Substitutions in a minibinder against fumarate and nitrate reduction regulatory protein

Our target was the fumarate and nitrate reduction regulatory protein from Hyphomicrobiales.

Target sequence: MLGTRSVIERLAQFLLNIGELYGDADGERIVVRRTITHGQIASMVGATRQWVTMKLDGFRKSGIISVTRQAIVIEKPDLLQTIVGREFDG

Starting minibinder sequence: SEELEKEYDELTEELKALKEKIRNGFDKLSDLQEKLFILEAKETDDDEAIKEAIKETKKQIKATQKELKKLSKAYDKVSKKRMKVKRALQ

Co-folded model of the target and the binder:
Amino acid sequence: MLGTRSVIERLAQFLLNIGELYGDADGERIVVRRTITHGQIASMVGATRQWVTMKLDGFRKSGIISVTRQAIVIEKPDLLQTIVGREFDG
Amino acid sequence: SEELEKEYDELTEELKALKEKIRNGFDKLSDLQEKLFILEAKETDDDEAIKEAIKETKKQIKATQKELKKLSKAYDKVSKKRMKVKRALQ
């Protein structure tokens, strides 16, 4: 059932979606020059702000994303796709 | 050459194994973060068992994040190797 995903899977999919819609390719990474708050992300993925903050911190500390004052950088989109789930390619 | 094609396939299998470990690591991290959220919602000043469980859960979260960072760096290293082999095949 593709619509039943965990918060971390929905967050990973959200990041890939904004990367596709608003991102600029920079080599293998995707630079999203948008200021999107953790509260806004939480509303979109159906989670609390605290939950989103913890999950994004996990992605940042593992090197999958980085954050500047003006952008979210998806450093490793392939790894982010892996997190989306077992059937995200199907 | 045949040797380079074999090396490419071996590196591809290595990347698949790393992706699986990274996915499993994020699943574990998500479960630990859920556990921490529940424990913190139950915490009172007089519950030493819950305070100790919170401390242990935070320790496990840090360890899992360290492992994910290590796996992400290993993935990057193997991915760069495979890209070099792909260029040599062209």

Every structure and binding effect here came from computation, and none was measured.

Following I22M, the complex showed impaired predicted binding, so the starting design remained the current lead. Ile22, on the binder's first helix, had rested against target Leu79. With methionine the binder could not be placed confidently, perhaps because this greasy spot suited a compact, branched side chain over a flexible one.

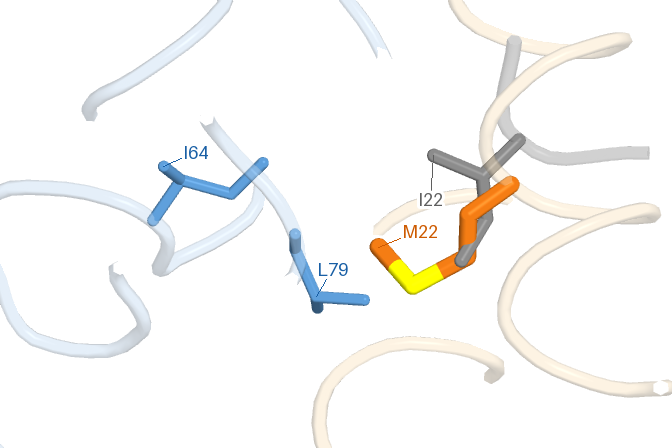
I22M near target Ile64 and Leu79, with the old side chain gray, the new one orange and target residues blue. In every panel, a dashed line is a polar contact in that particular model; the description keeps to bonds found in a majority of the models.

Bearing Q65N, the binder was predicted to bind less strongly, and the substitution was dropped. Gln65, on its second helix, had only grazed target Asp57, Gly58 and Lys61. Such light contacts did not explain why a shorter amide left no reliable binding arrangement.

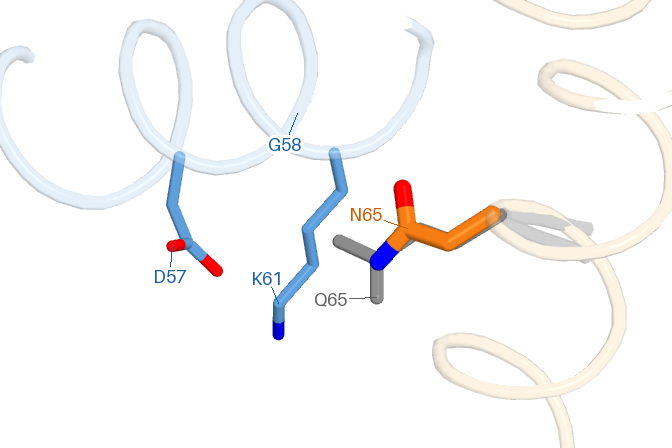
Q65N with target Asp57, Gly58 and Lys61.

R23K + D27L + A53S seemed to help modelled binding, and this variant became the current lead. On the first helix, Lys23 kept arginine's salt bridge to target Glu9 and hydrogen bond to the target's Ile83 backbone, while also reaching target Thr82. Leu27 brushed target Ser6, Ile8 and Glu9, where aspartate had made no lasting contact, and binder position 53 stayed off the interface. Elsewhere, binder Gln65 settled against target Gly58 and Lys61. Removing a negative charge near target Glu9 may have helped, but no substitution was tested alone.

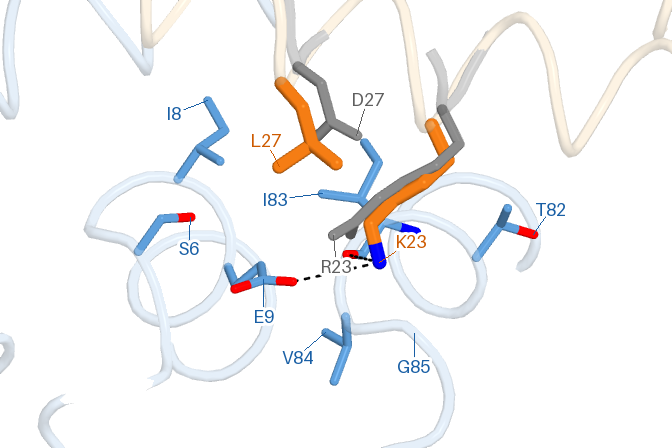
R23K + D27L with target Ser6, Ile8, Glu9, Thr82 and Ile83.

For F26L + S30F + D76E, the computed call was far worse, and the lead stood. Binder Phe26 had nestled among target Ile8, Phe59, Ile64 and Ile83, binder Ser30 had hydrogen-bonded to target Lys55, and binder Asp76 had paired with target Lys76. The variant had no dependable placement. Losing the ring or crowding the serine's site could each have been responsible.

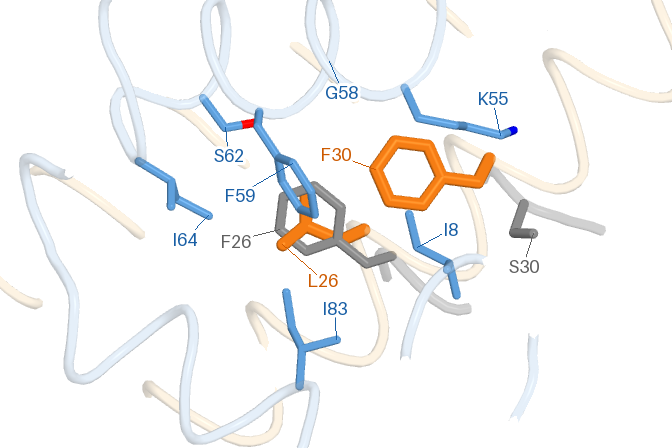
F26L + S30F with target Ile8, Lys55, Phe59, Ile64 and Ile83.

Following F26Y, predicted binding was greatly impaired, with no convincing complex, so the binder kept Phe26. Tyrosine adds just a hydroxyl, but burying a polar group without a partner is costly, and the target's hydrophobic pocket probably could not accommodate it.

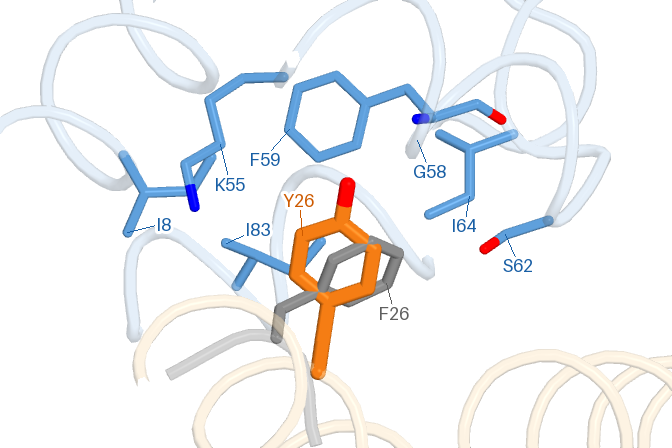
F26Y with target Ile8, Phe59, Ile64 and Ile83.

Bearing Q65N, now on top of R23K + D27L + A53S, the binder was predicted to bind far more strongly and became the current lead. Its Gln65 had hydrogen-bonded to target Ser62 and the Gly58 backbone, whereas Asn65 simply leaned on target Lys61. Binder Glu34 lost contact with target Trp51, but binder Ser30 gained hydrogen bonds to target Thr4 and the backbone of Thr4 and Arg5. The shorter side chain may have let the binder seat differently. Remember that this same substitution fared worse in the starting design: its effect depended on the surrounding sequence.

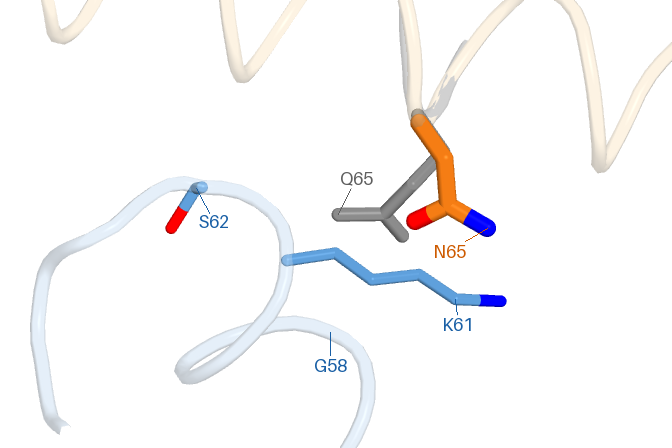
Q65N with target Gly58, Lys61 and Ser62.

K19F + Y75F seemed to hurt modelled binding badly and was discarded. Binder Lys19 had lain against target Thr82, while binder Tyr75 had touched target Leu79 and hydrogen-bonded to target Asp78. Now the binder sat differently, with its Phe19 against target Phe14, Ile18, Tyr22 and Ile36, and its Phe75 against target Asn17. The added hydrophobic surface may have favored a competing arrangement.

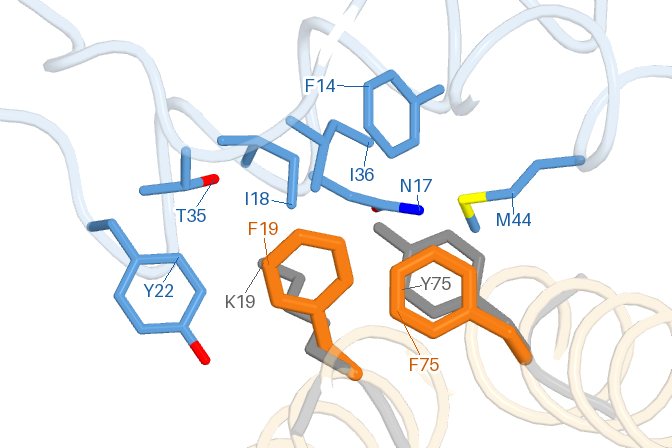
K19F + Y75F with target Phe14, Asn17, Ile18, Tyr22 and Ile36, the old binder overlaid on the new pose.

For K23L + K69W, the predicted verdict was far worse, leaving the lead unchanged. Binder Leu23 still met target Ile83 but lost Thr82. Binder Trp69, like the lysine before it, only skimmed target Lys61 and Ser62. Farther away, binder Glu34 lost its hydrogen bond to the target's Thr4 backbone, and binder Phe37 left target Met1, suggesting a disturbance along the first helix.

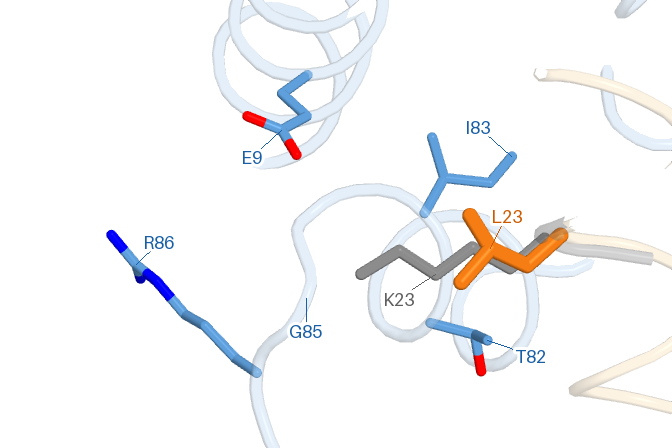
K23L with target Glu9, Thr82 and Ile83.

Following L27E + M83Y, computed binding was severely impaired, and neither substitution was kept. Binder Leu27 had rested on target Arg5, and binder Met83 had just reached target Glu28. No trustworthy complex emerged. An acid near target Glu9 was a plausible cause, although the bulky tyrosine could have contributed.

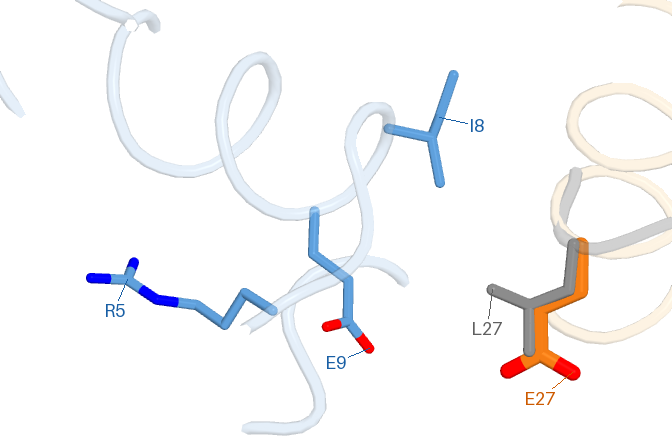
L27E with target Arg5, Ile8 and Glu9.

Bearing L27K + N65Q, the binder was expected to bind much less strongly, so the lead held. Its Lys27 gave up leucine's contact with target Arg5, possibly through charge repulsion, and its restored Gln65 only brushed target Asp57 and Lys61. Binder Ser30 lost the hydrogen bonds to target Thr4 and Arg5 that had arrived with Asn65.

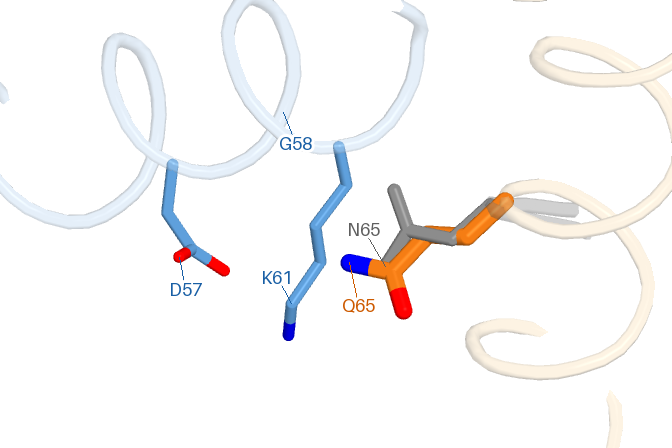
N65Q with target Asp57, Gly58 and Lys61.

Q33I + I38A appeared to hurt predicted binding greatly and was set aside. Binder Gln33 had touched target Met54 and hydrogen-bonded to target Lys55. Isoleucine lay against both, and against target Trp51, but could not make that bond. Binder position 38 had no stable contact either way. Despite extra packing around target Met54, binder Leu27 lost target Arg5 and binder Ser30 lost its bonds to target Thr4. More hydrophobic contact apparently did not repay those losses.

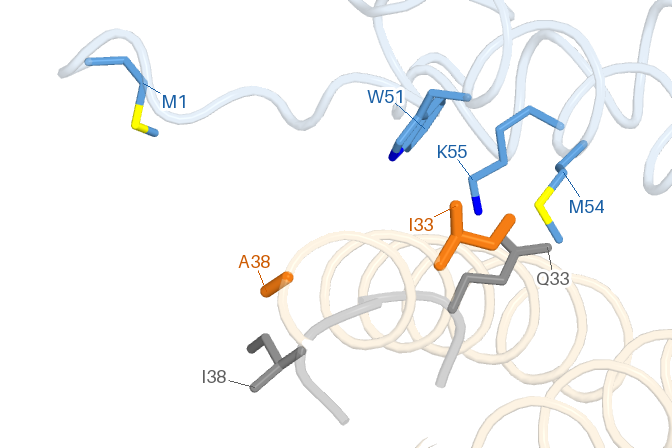
Q33I + I38A with target Met1, Trp51, Met54 and Lys55.

For K19H + L68F, the computed call was far worse, and the lead stayed. Binder Lys19 had contacted target Thr82, and binder Leu68 had grazed target Ser62. Rigid rings may have fitted these sites poorly, but without a credible complex the cause remained open.

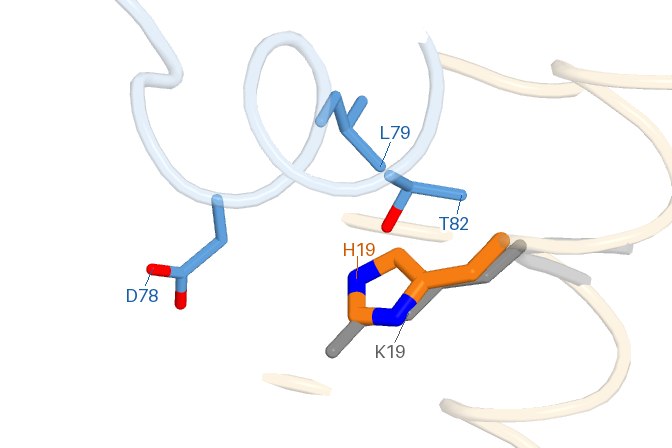
K19H with target Asp78, Leu79 and Thr82, the variant overlaid on the earlier design's pose.

Following L27E alone, the complex showed sharply impaired predicted binding, and the binder kept Leu27. Where leucine had lain against target Arg5, glutamate put a negative charge close to target Glu9. Binder Ser30 again lost its bonds to target Thr4 and Arg5. Repulsion was the likely cause, consistent with the advantage of a neutral side chain between two oppositely charged target residues.

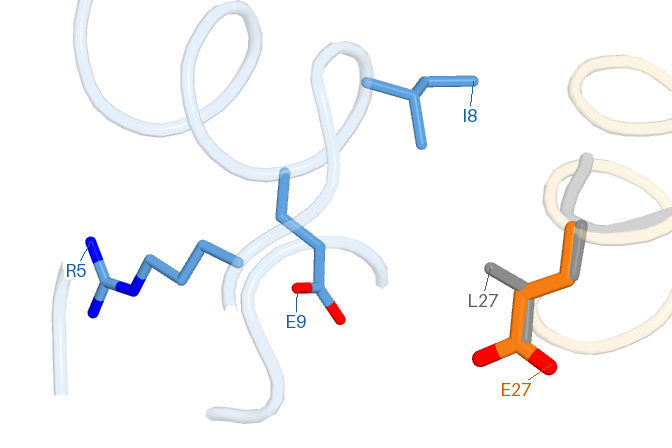
L27E with target Arg5, Ile8 and Glu9.

Bearing A41E + M83R, the binder was predicted to bind more strongly, and this variant became the current lead. On its second helix, Met83 had scarcely touched target Glu28, whereas Arg83 lay against that loop residue and formed a salt bridge. Binder position 41 made no lasting contact before or after. The new charge pair was the likelier explanation, although the two substitutions were never separated.

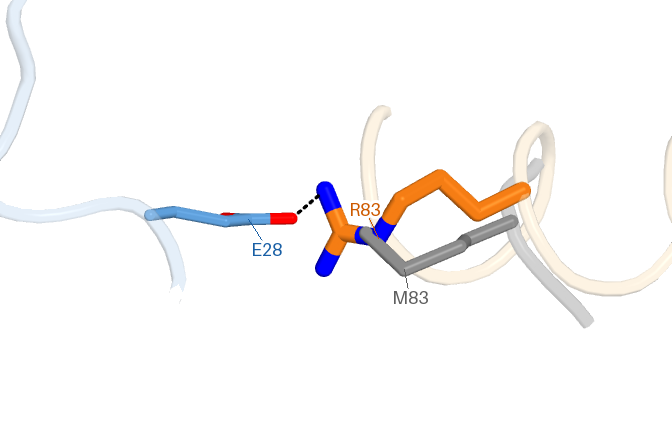
M83R with target Glu28.

F26D seemed to hurt modelled binding severely and was rejected. The binder's ring had contacted target Ile8, Gly58, Phe59, Ile64 and Ile83, and with aspartate there was no reliable placement. A small, charged side chain presumably left that pocket underfilled and was costly to bury.

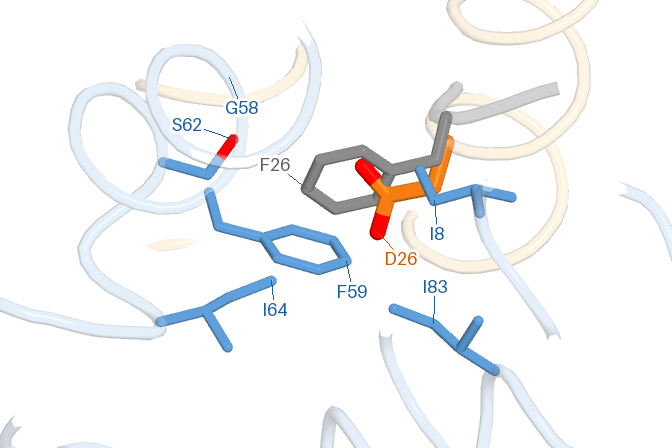
F26D with target Ile8, Gly58, Phe59, Ile64 and Ile83.

For K23L + Q33I + F37L, the predicted verdict was far worse, and none was carried forward. Binder Lys23 had met target Thr82 and Ile83, binder Gln33 had bonded to target Lys55, and binder Phe37 had covered target Met1 and Trp51. Altering all three left the binder's position uncertain, perhaps by loosening much of the first helix at once.

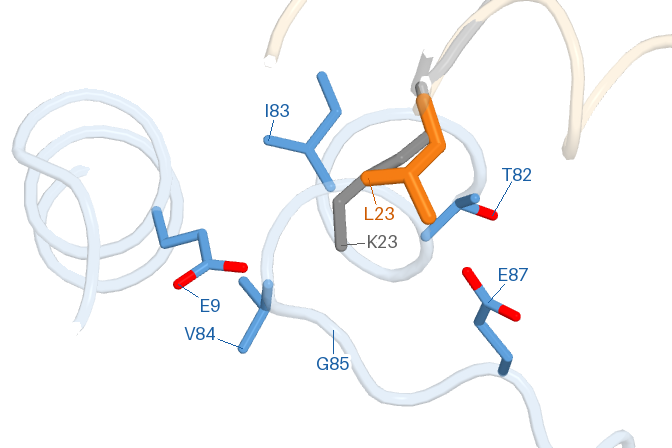
K23L with target Glu9, Thr82 and Ile83.

Following K19F + E34A + K69E, computed binding was heavily impaired, with no well-defined complex, and the lead was retained. Binder Lys19 had touched target Thr82, and binder Lys69 had skimmed target Lys61 and Ser62. Binder Glu34 had hydrogen-bonded to target Thr4, which alanine's side chain cannot do, but the blame could not be assigned to one substitution.

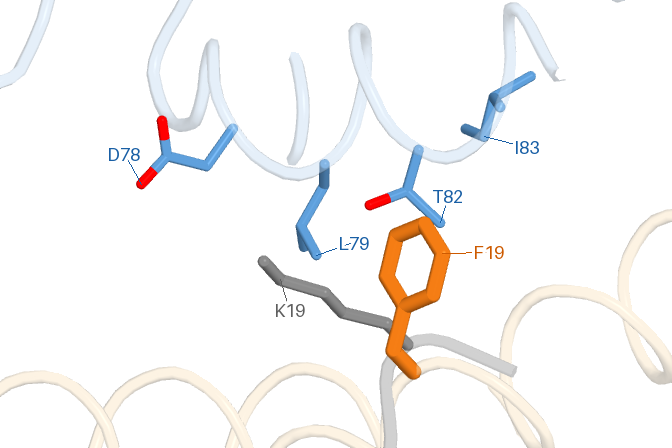
K19F with target Asp78, Leu79, Thr82 and Ile83, the variant overlaid on the earlier design's pose.

The best design overall therefore carried R23K + D27L + A41E + A53S + Q65N + M83R, and its predicted binding was far better than the starting design's.

Final sequence: SEELEKEYDELTEELKALKEKIKNGFLKLSDLQEKLFILEEKETDDDEAIKESIKETKKQIKATNKELKKLSKAYDKVSKKRRKVKRALQ

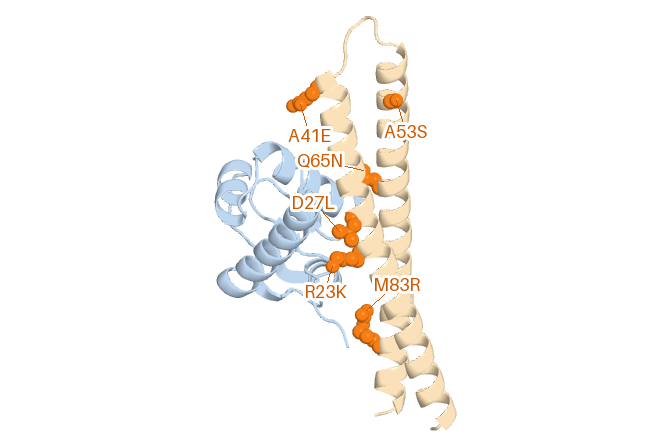
The final complex, with the target pale blue, the binder pale orange and side chains that differ from the start as orange spheres.

So what did this target want? On the binder's first helix, the predictions favored Phe26 in the hydrophobic pocket and neutral Leu27 against target Arg5. They favored a small hydrogen-bonding residue, Ser30, facing target Thr4, Arg5 and Lys55, supported by the binder's polar Gln33 and Glu34 and by a salt bridge from its Asp31 to target Arg5. Binder Lys19, Ile22, Lys23 and Phe37 supplied packing on either side.

On the second helix, the predictions favored short Asn65, though only once the earlier substitutions were present, and probably a positive Arg83 opposite target Glu28. Binder Ser72 and Asp76 held target Lys76, while binder Tyr75 covered target Leu79. The models argued against methionine at binder position 22, a hydroxyl or acid at 26, and an acid at 27. More tentatively, since these came in combinations, they discouraged adding rings at the interface's edge or trading its polar side chains for hydrophobic ones.